# Nanobody substitutions against a fungal phosphoglycolate phosphatase

The target is a phosphoglycolate phosphatase from Dikarya, or possibly one domain of it. The binding site spans helices and loops, and mixes hydrophobic side chains with polar and charged ones.

Target sequence: MPRVKYILLDCDNTLCLSERLAFEACTDLTNEVLEKWGKPERYTVDQLLEDFVGHNFRGMLVGLQKKHGFTMTPEEVDAYVDRELGAVTAKLSEKCKPCPGVPEQLEWAKQQGYPMSVVSTSAKPRVVASVKKTGIDHYFKDEHIFSAATSMEKPSSKPDPAIYNFACEKLGVANKDTVTVEDSKSGATAAMRAGIPLIGYVGVYGIEEGKEKMEQMAKLLTEECKAAVIMYDWKEFPECLKKIESL

Starting nanobody: EVQLVESGGRLVRTGGSLRLSCAASGFTFSDAIMGWFRQAPGKEREVVAAIDGDEGRTWHADSVKGRFTISRDNAKNTVYLQMNSLKPEDTAVYYCAAKESGRYSFGDYQYWGQGTQVTVSS

Predicted complex (target, then binder):
Amino acid sequence: MPRVKYILLDCDNTLCLSERLAFEACTDLTNEVLEKWGKPERYTVDQLLEDFVGHNFRGMLVGLQKKHGFTMTPEEVDAYVDRELGAVTAKLSEKCKPCPGVPEQLEWAKQQGYPMSVVSTSAKPRVVASVKKTGIDHYFKDEHIFSAATSMEKPSSKPDPAIYNFACEKLGVANKDTVTVEDSKSGATAAMRAGIPLIGYVGVYGIEEGKEKMEQMAKLLTEECKAAVIMYDWKEFPECLKKIESL
Amino acid sequence: EVQLVESGGRLVRTGGSLRLSCAASGFTFSDAIMGWFRQAPGKEREVVAAIDGDEGRTWHADSVKGRFTISRDNAKNTVYLQMNSLKPEDTAVYYCAAKESGRYSFGDYQYWGQGTQVTVSS
Repeated sequence: MPRVKYILLDCDNTLCLSERLAFEACTDLTNEVLEKWGKPERYTVDQLLEDFVGHNFRGMLVGLQKKHGFTMTPEEVDAYVDRELGAVTAKLSEKCKPCPGVPEQLEWAKQQGYPMSVVSTSAKPRVVASVKKTGIDHYFKDEHIFSAATSMEKPSSKPDPAIYNFACEKLGVANKDTVTVEDSKSGATAAMRAGIPLIGYVGVYGIEEGKEKMEQMAKLLTEECKAAVIMYDWKEFPECLKKIESL
Repeated sequence: EVQLVESGGRLVRTGGSLRLSCAASGFTFSDAIMGWFRQAPGKEREVVAAIDGDEGRTWHADSVKGRFTISRDNAKNTVYLQMNSLKPEDTAVYYCAAKESGRYSFGDYQYWGQGTQVTVSS
């Protein structure tokens, strides 16, 4: 493969340690609801995950009412649902940290002359909050922060390749001349379906869950998503990129 | 292509039992969160039960707890809903749904089946 013409970067848990913080914001709203409706129960992140397996935020609010014996009007439920993005964005603006090694490797890539973009499923305000708080926003033009949820006329979600195809069209590059870094099965599948060479980042799983999960994800991204190389630590990024270019 | 195909819906009498099945293909079933939803005429769709992929942790709505049991068979890529002590208010179209296992996500379900009708007569 000739020199990579564009680097396409997932944001959540690839560039920024953002997924747990987003859920903390949802947990804060949950506890605010309980306080406002006079209930003594309070949730930790882990308790909320266990108690509401398979819910979205609206479904959790409905379930909370039944579980703790109170009633919200439809308008009150809608108001809290509407607050979700703002609460997540605020939490990320306050506390988001980069995945280890990211700022150093983005600087290296810039010095090497690689253009870079962000390609995310998340709504753009949330992505911008993360990259701004972590101090990496200056590596990306605003119009090159692509959101499947908010940048396209018809919203999409990974594993649909649409956001990758959209990004490549807007950047004026062929998919095969780019590289993607992704941590998740859905994002990696989107890249594979788009015909984009994939670096599977798994270091975040080692940080958040442990070595066994990290190795499980390395195998999954390789075997099911056809990652050309697995990156365990961002310090490996130059070697991973060289490997992509030697293909 | 992701496919979720429900089966087993039929007419049963109050107090009867029924087992719904959902065959899944086109994704890694063992890692997915699977859910059963239902929609009665004139009502909004609601989650009935869910099961994660890692430890098989389950959740059941209070209206069905003790009567319905979600389970999965990863070798067959199939999720089940065992429905006991059926009531007329359980009458609904039942949908199978799947989403990527995100430990820190209240994300929506990404994949949906076409539904299977369950009718519980007096």

All structures and binding effects here are computed predictions, and none is an experimental finding. Residues are numbered sequentially along each chain, without an antibody scheme. Every substitution is in the binder, and each candidate is made from the current lead, the best design so far.

## 1. Y104F

Y104F in CDR3 versus the starting design: predicted to be about equivalent. The substitution keeps the aromatic ring and removes its hydroxyl. Neither design can be placed reliably on the target, so there are no contacts to compare. The starting design remains the current lead.

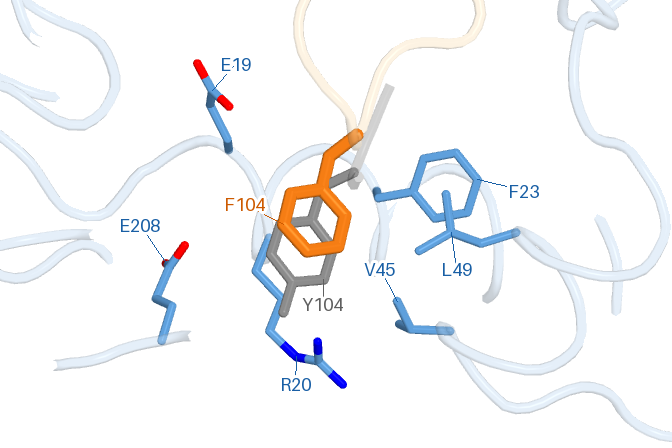
Y104F with the old side chain gray, the new one orange, and target residues including E19, R20, F23 and L49 blue. These views use one predicted model apiece and draw its polar contacts as dashes; the discussion ignores those that don't recur across predictions.

## 2. E100H

Assessed for binding, the E100H variant is predicted to hold the target more strongly than the current lead. The binder now has a well-defined position, with H100 in CDR3 resting against target loop residue P159. A ring probably suits proline's nonpolar surface better than a charged carboxylate does. E100H is carried forward.

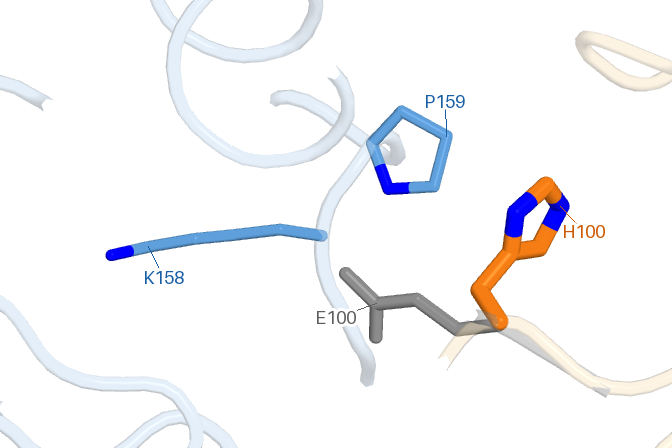
E100H beside target K158 and P159.

## 3. S30H, Y104L, D108P, Q110H

The S30H, Y104L, D108P and Q110H variant versus the current lead: it is predicted to bind far more weakly. In the lead, binder S30, D108 and Q110 hydrogen-bond to target K185, N56 and S157, respectively. Binder Y104 lies against target E19, R20, F23, V45 and L49, and hydrogen-bonds to R20.

The variant has no reliable placement and is dropped. Losing the ring, changing the polar groups or constraining CDR3 with proline could each contribute.

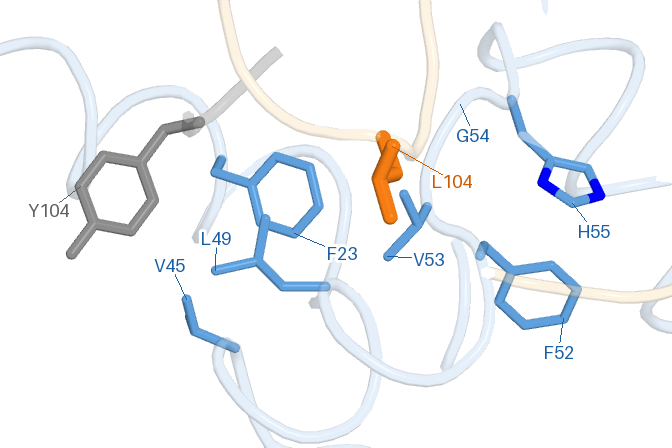
Y104L with target residues including F23, V45 and L49.

## 4. W59Y, R103H, S105G, F106A

What W59Y, R103H, S105G and F106A do to predicted binding is weaken it. In the lead, binder F106 sits in a largely hydrophobic pocket that includes target F23, C26, L48, F52, F57 and M60. Binder W59 covers target D51, V53 and H55, binder R103 forms a salt bridge with target E209, and binder S105 makes only glancing contact.

The variant's position is uncertain, and it is not kept. Alanine would leave the pocket mostly empty, although its effect cannot be separated from the others.

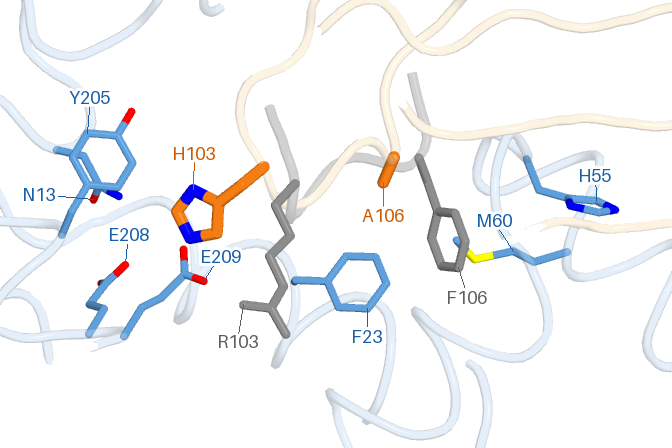
F106A and R103H with target residues including F23, M60 and E209.

## 5. D31N, D52N

If the binder takes on D31N and D52N, its engagement with the target is expected to be severely impaired. D31 in CDR1 rests against target K185, while D52 in CDR2 only grazes target V53. Both amides keep the shape but remove a negative charge, and the model no longer settles on a complex. Lost attraction to K185 is one possible cause. The lead is unchanged.

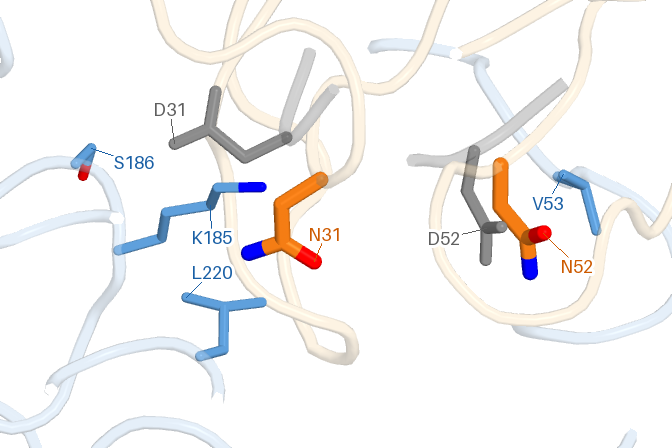
D31N and D52N with target residues including V53 and K185.

## 6. T28I, D54E, F106Y, D108H

Together, T28I, D54E, F106Y and D108H appear to impair modelled binding greatly. In the lead, binder T28 and D108 hydrogen-bond to target R193 and N56, binder D54 forms a salt bridge with target K213, and binder F106 fills the pocket.

The variant cannot be positioned with confidence and is discarded. Burying a hydroxyl in the pocket may be costly, but so may disturbing the polar contacts.

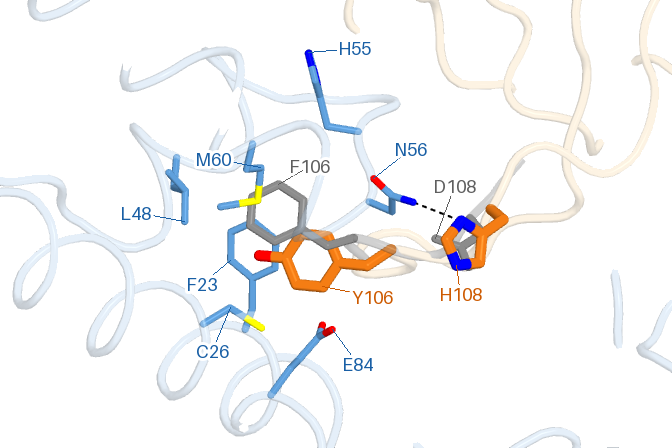
F106Y and D108H with target residues including F23, N56 and M60.

## 7. I33R

I33R versus the current lead: predicted to be weaker. I33 in CDR1 only brushes target G54, yet with arginine the binder lacks a dependable placement. A long, charged side chain may be hard to accommodate beside this target loop. I33 stays.

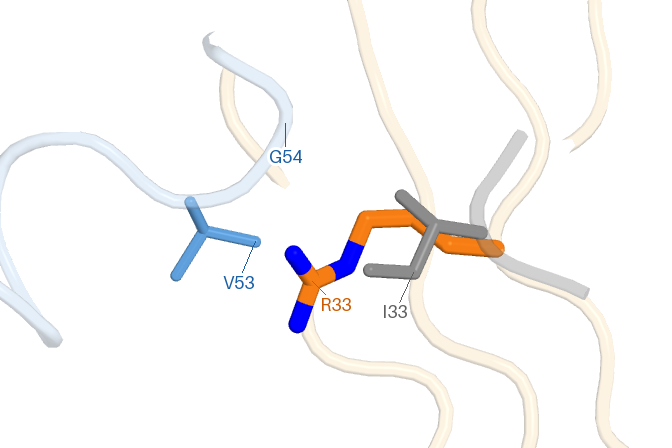
I33R beside target V53 and G54.

## 8. H100Y

When binding is assessed for H100Y, the variant is predicted to bind about as strongly as the current lead. Tyrosine lies against target P159 just as histidine does, suggesting that either ring can supply this contact. The lead keeps H100.

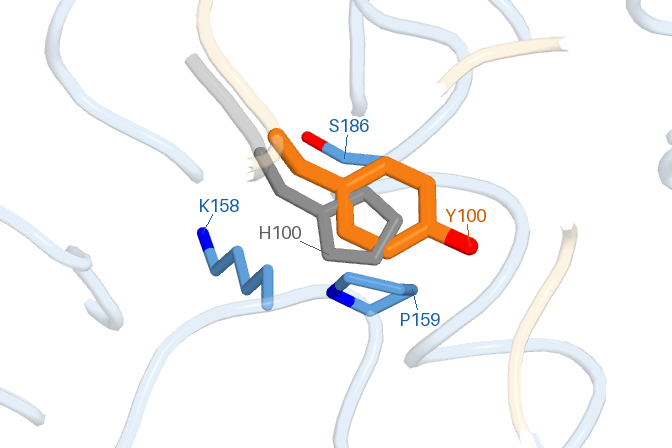
H100Y with target K158, P159 and S186.

## 9. K99L

So, K99L versus the current lead: the variant is predicted to bind more weakly. K99 in CDR3 lies against target G54 and hydrogen-bonds to the backbone of target H55. Leucine, shorter and without a side-chain donor, makes no lasting contact.

Elsewhere, binder F106 loses its contact with target L48 and its backbone hydrogen bond with target F57, while binder R103 gains a salt bridge to target E208. K99 may therefore help seat the rest of CDR3, and it is retained.

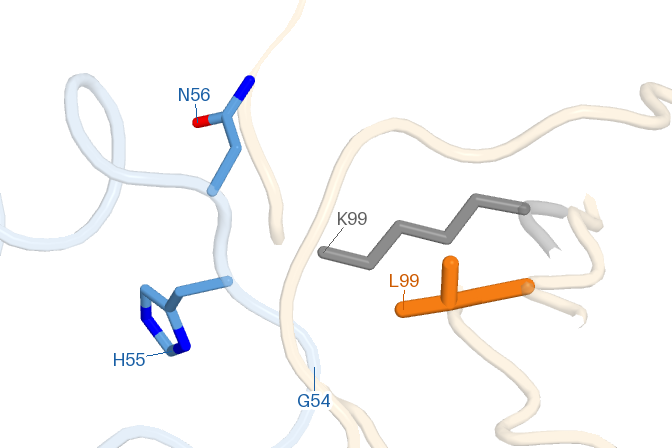
K99L with target G54, H55 and N56.

## 10. W59L

What W59L does to computed binding is weaken it sharply. W59 in CDR2 hydrogen-bonds to the backbone of target D51 and spreads over D51, V53 and H55. With leucine, no reliable complex emerges. Hydrophobicity alone seems insufficient, and the broad ring, its NH donor or both probably matter. W59 stays.

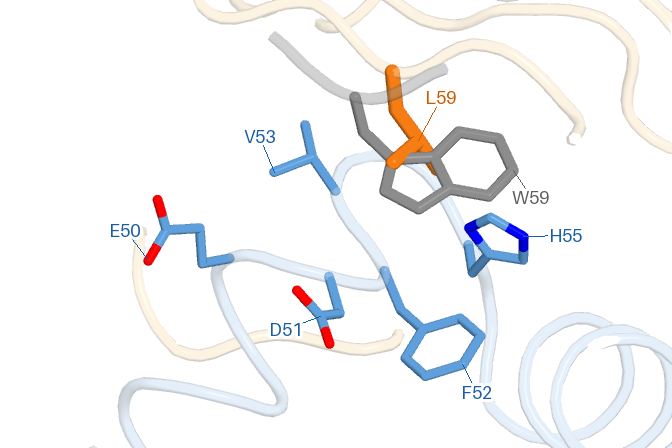
W59L with target residues including D51, V53 and H55.

## 11. I33R, W59G, G102W, Y104Q

If the binder takes on I33R, W59G, G102W and Y104Q, its predicted engagement is greatly impaired. The rings of binder W59 and Y104, which cover the target's loop and helices, are removed. Bulky side chains also arrive where binder I33 and G102 lightly touch target G54 and E19.

The variant has no trustworthy placement and is dropped. I33R is already unfavorable alone, and the other substitutions plausibly add to the loss.

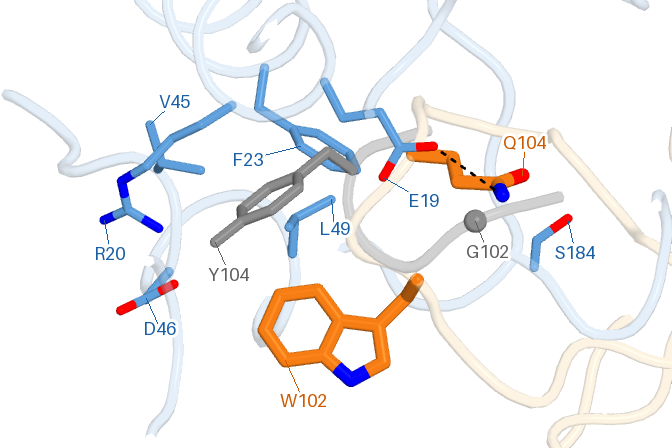
Y104Q and G102W with target residues including E19, R20 and F23.

## 12. G102S, R103K

G102S with R103K appears to improve predicted binding. In CDR3, S102 hydrogen-bonds to target E19, which glycine scarcely reaches. Binder K103 keeps the salt bridge to target E209, though without arginine's packing. The new hydrogen bond is a plausible explanation, but the pair is assessed only together. Both substitutions enter the current lead.

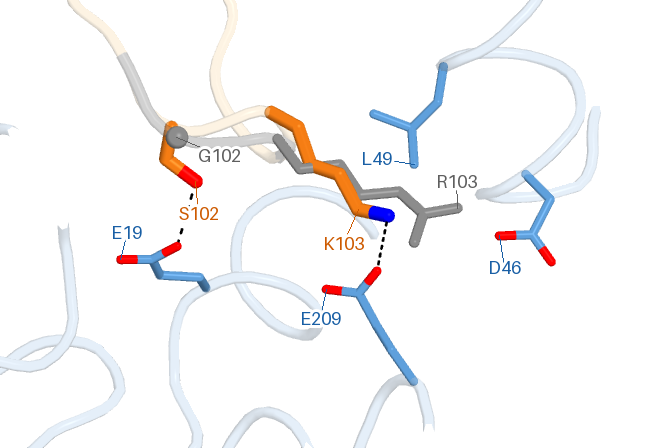
G102S and R103K with target residues including E19 and E209.

## 13. I33V, K99R, G107S, D108E

I33V, K99R, G107S and D108E versus the current lead: predicted to be weaker. Binder R99 only skims target G54 and H55, losing lysine's hydrogen bond to the backbone. Binder E108 keeps the hydrogen bond to target N56 and adds packing, while binder positions 33 and 107 remain in light contact.

The loss at position 99 echoes K99L and is the likeliest cause, though it is not isolated. None of these substitutions is kept here.

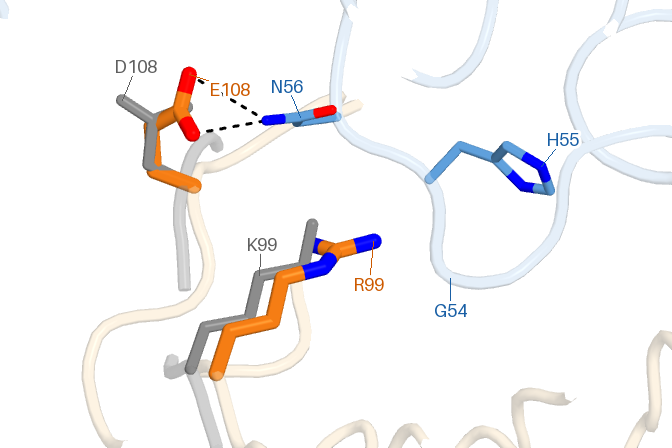
K99R and D108E with target G54, H55 and N56.

## 14. S105E

Assessed against the current lead, the S105E variant is predicted to bind more strongly. Serine and glutamate at this CDR3 position both just graze target F23, so the contacts do not explain the gain. S105E is carried forward.

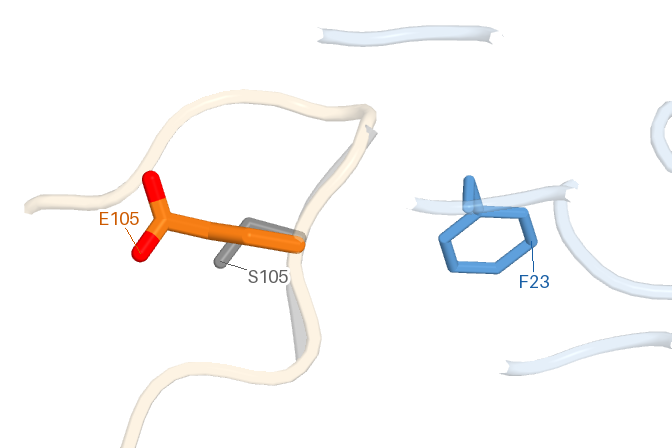
S105E beside target F23.

## 15. G26R, T28D, S101G, G107S

The G26R, T28D, S101G and G107S variant versus the current lead: it is predicted to bind more tightly. The local contacts do not show why. Binder position 28 trades a hydrogen bond to target R193 for a faint contact, positions 26 and 101 stay out of steady contact, and position 107 still brushes target H55 and N56.

Elsewhere, binder D54 regains its salt bridge with target K213, and binder F106 its backbone hydrogen bond with target F57. The benefit may thus come indirectly from how the loops sit. All four substitutions are kept.

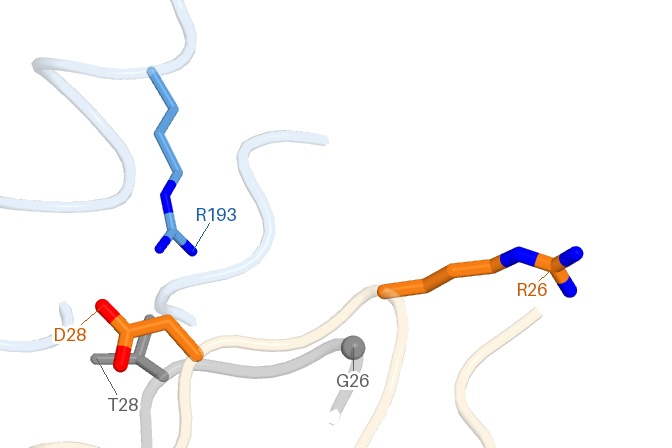
T28D and G26R with target R193.

## 16. S102V

What S102V does to predicted binding is weaken it. Valine rests against target E19 but cannot make serine's hydrogen bond. Binder Y104 gains contact with target V45, evidently without making up the difference. A small hydroxyl-bearing residue seems to suit the target's carboxylate better, and S102 stays.

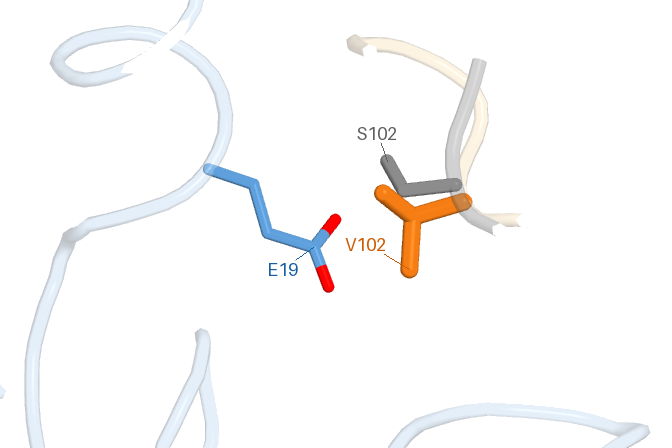
S102V beside target E19.

## The resulting design

The best design overall is candidate 15, which carries G26R, T28D, E100H, S101G, G102S, R103K, S105E and G107S. It is predicted to bind far better than the start, and its interface is modelled with confidence.

Final sequence: EVQLVESGGRLVRTGGSLRLSCAASRFDFSDAIMGWFRQAPGKEREVVAAIDGDEGRTWHADSVKGRFTISRDNAKNTVYLQMNSLKPEDTAVYYCAAKHGSKYEFSDYQYWGQGTQVTVSS

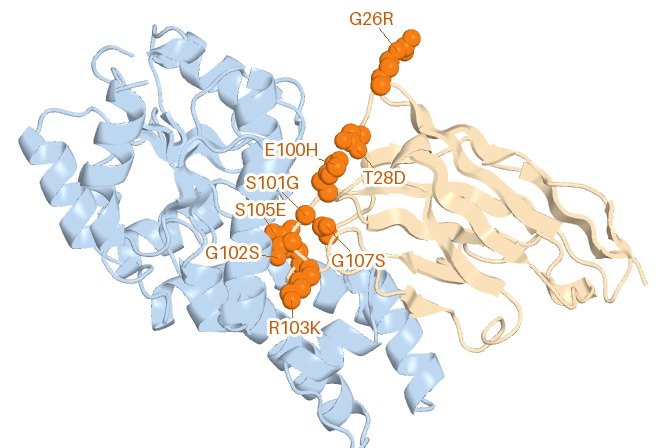
The whole final complex, with the target pale blue, the binder pale orange, and side chains that differ from the start as orange spheres.

## What this target wants from a binder

The predictions favor an aromatic core. Binder F106 fills the hydrophobic pocket, Y104 covers the helical surface around target F23, and W59 lies on target H55 while bonding to the D51 backbone. At binder position 100, histidine or tyrosine suits target P159.

Around that core, they favor well-placed polar groups: binder K99 for the target H55 backbone, S102 for target E19, and a positive side chain at 103 for target E209. Binder S30, D31, D54, D108 and Q110 add contacts, though none is varied alone. Glutamate is favored at binder position 105 for unclear reasons.

The clearest things to avoid in the binder are aliphatic replacements for the hydrogen-bond donors at 59, 99 and 102, arginine at 33, and glutamate at 100. Combinations that remove the ring at 104, alter F106, or neutralize D31 and D52 are also disfavored.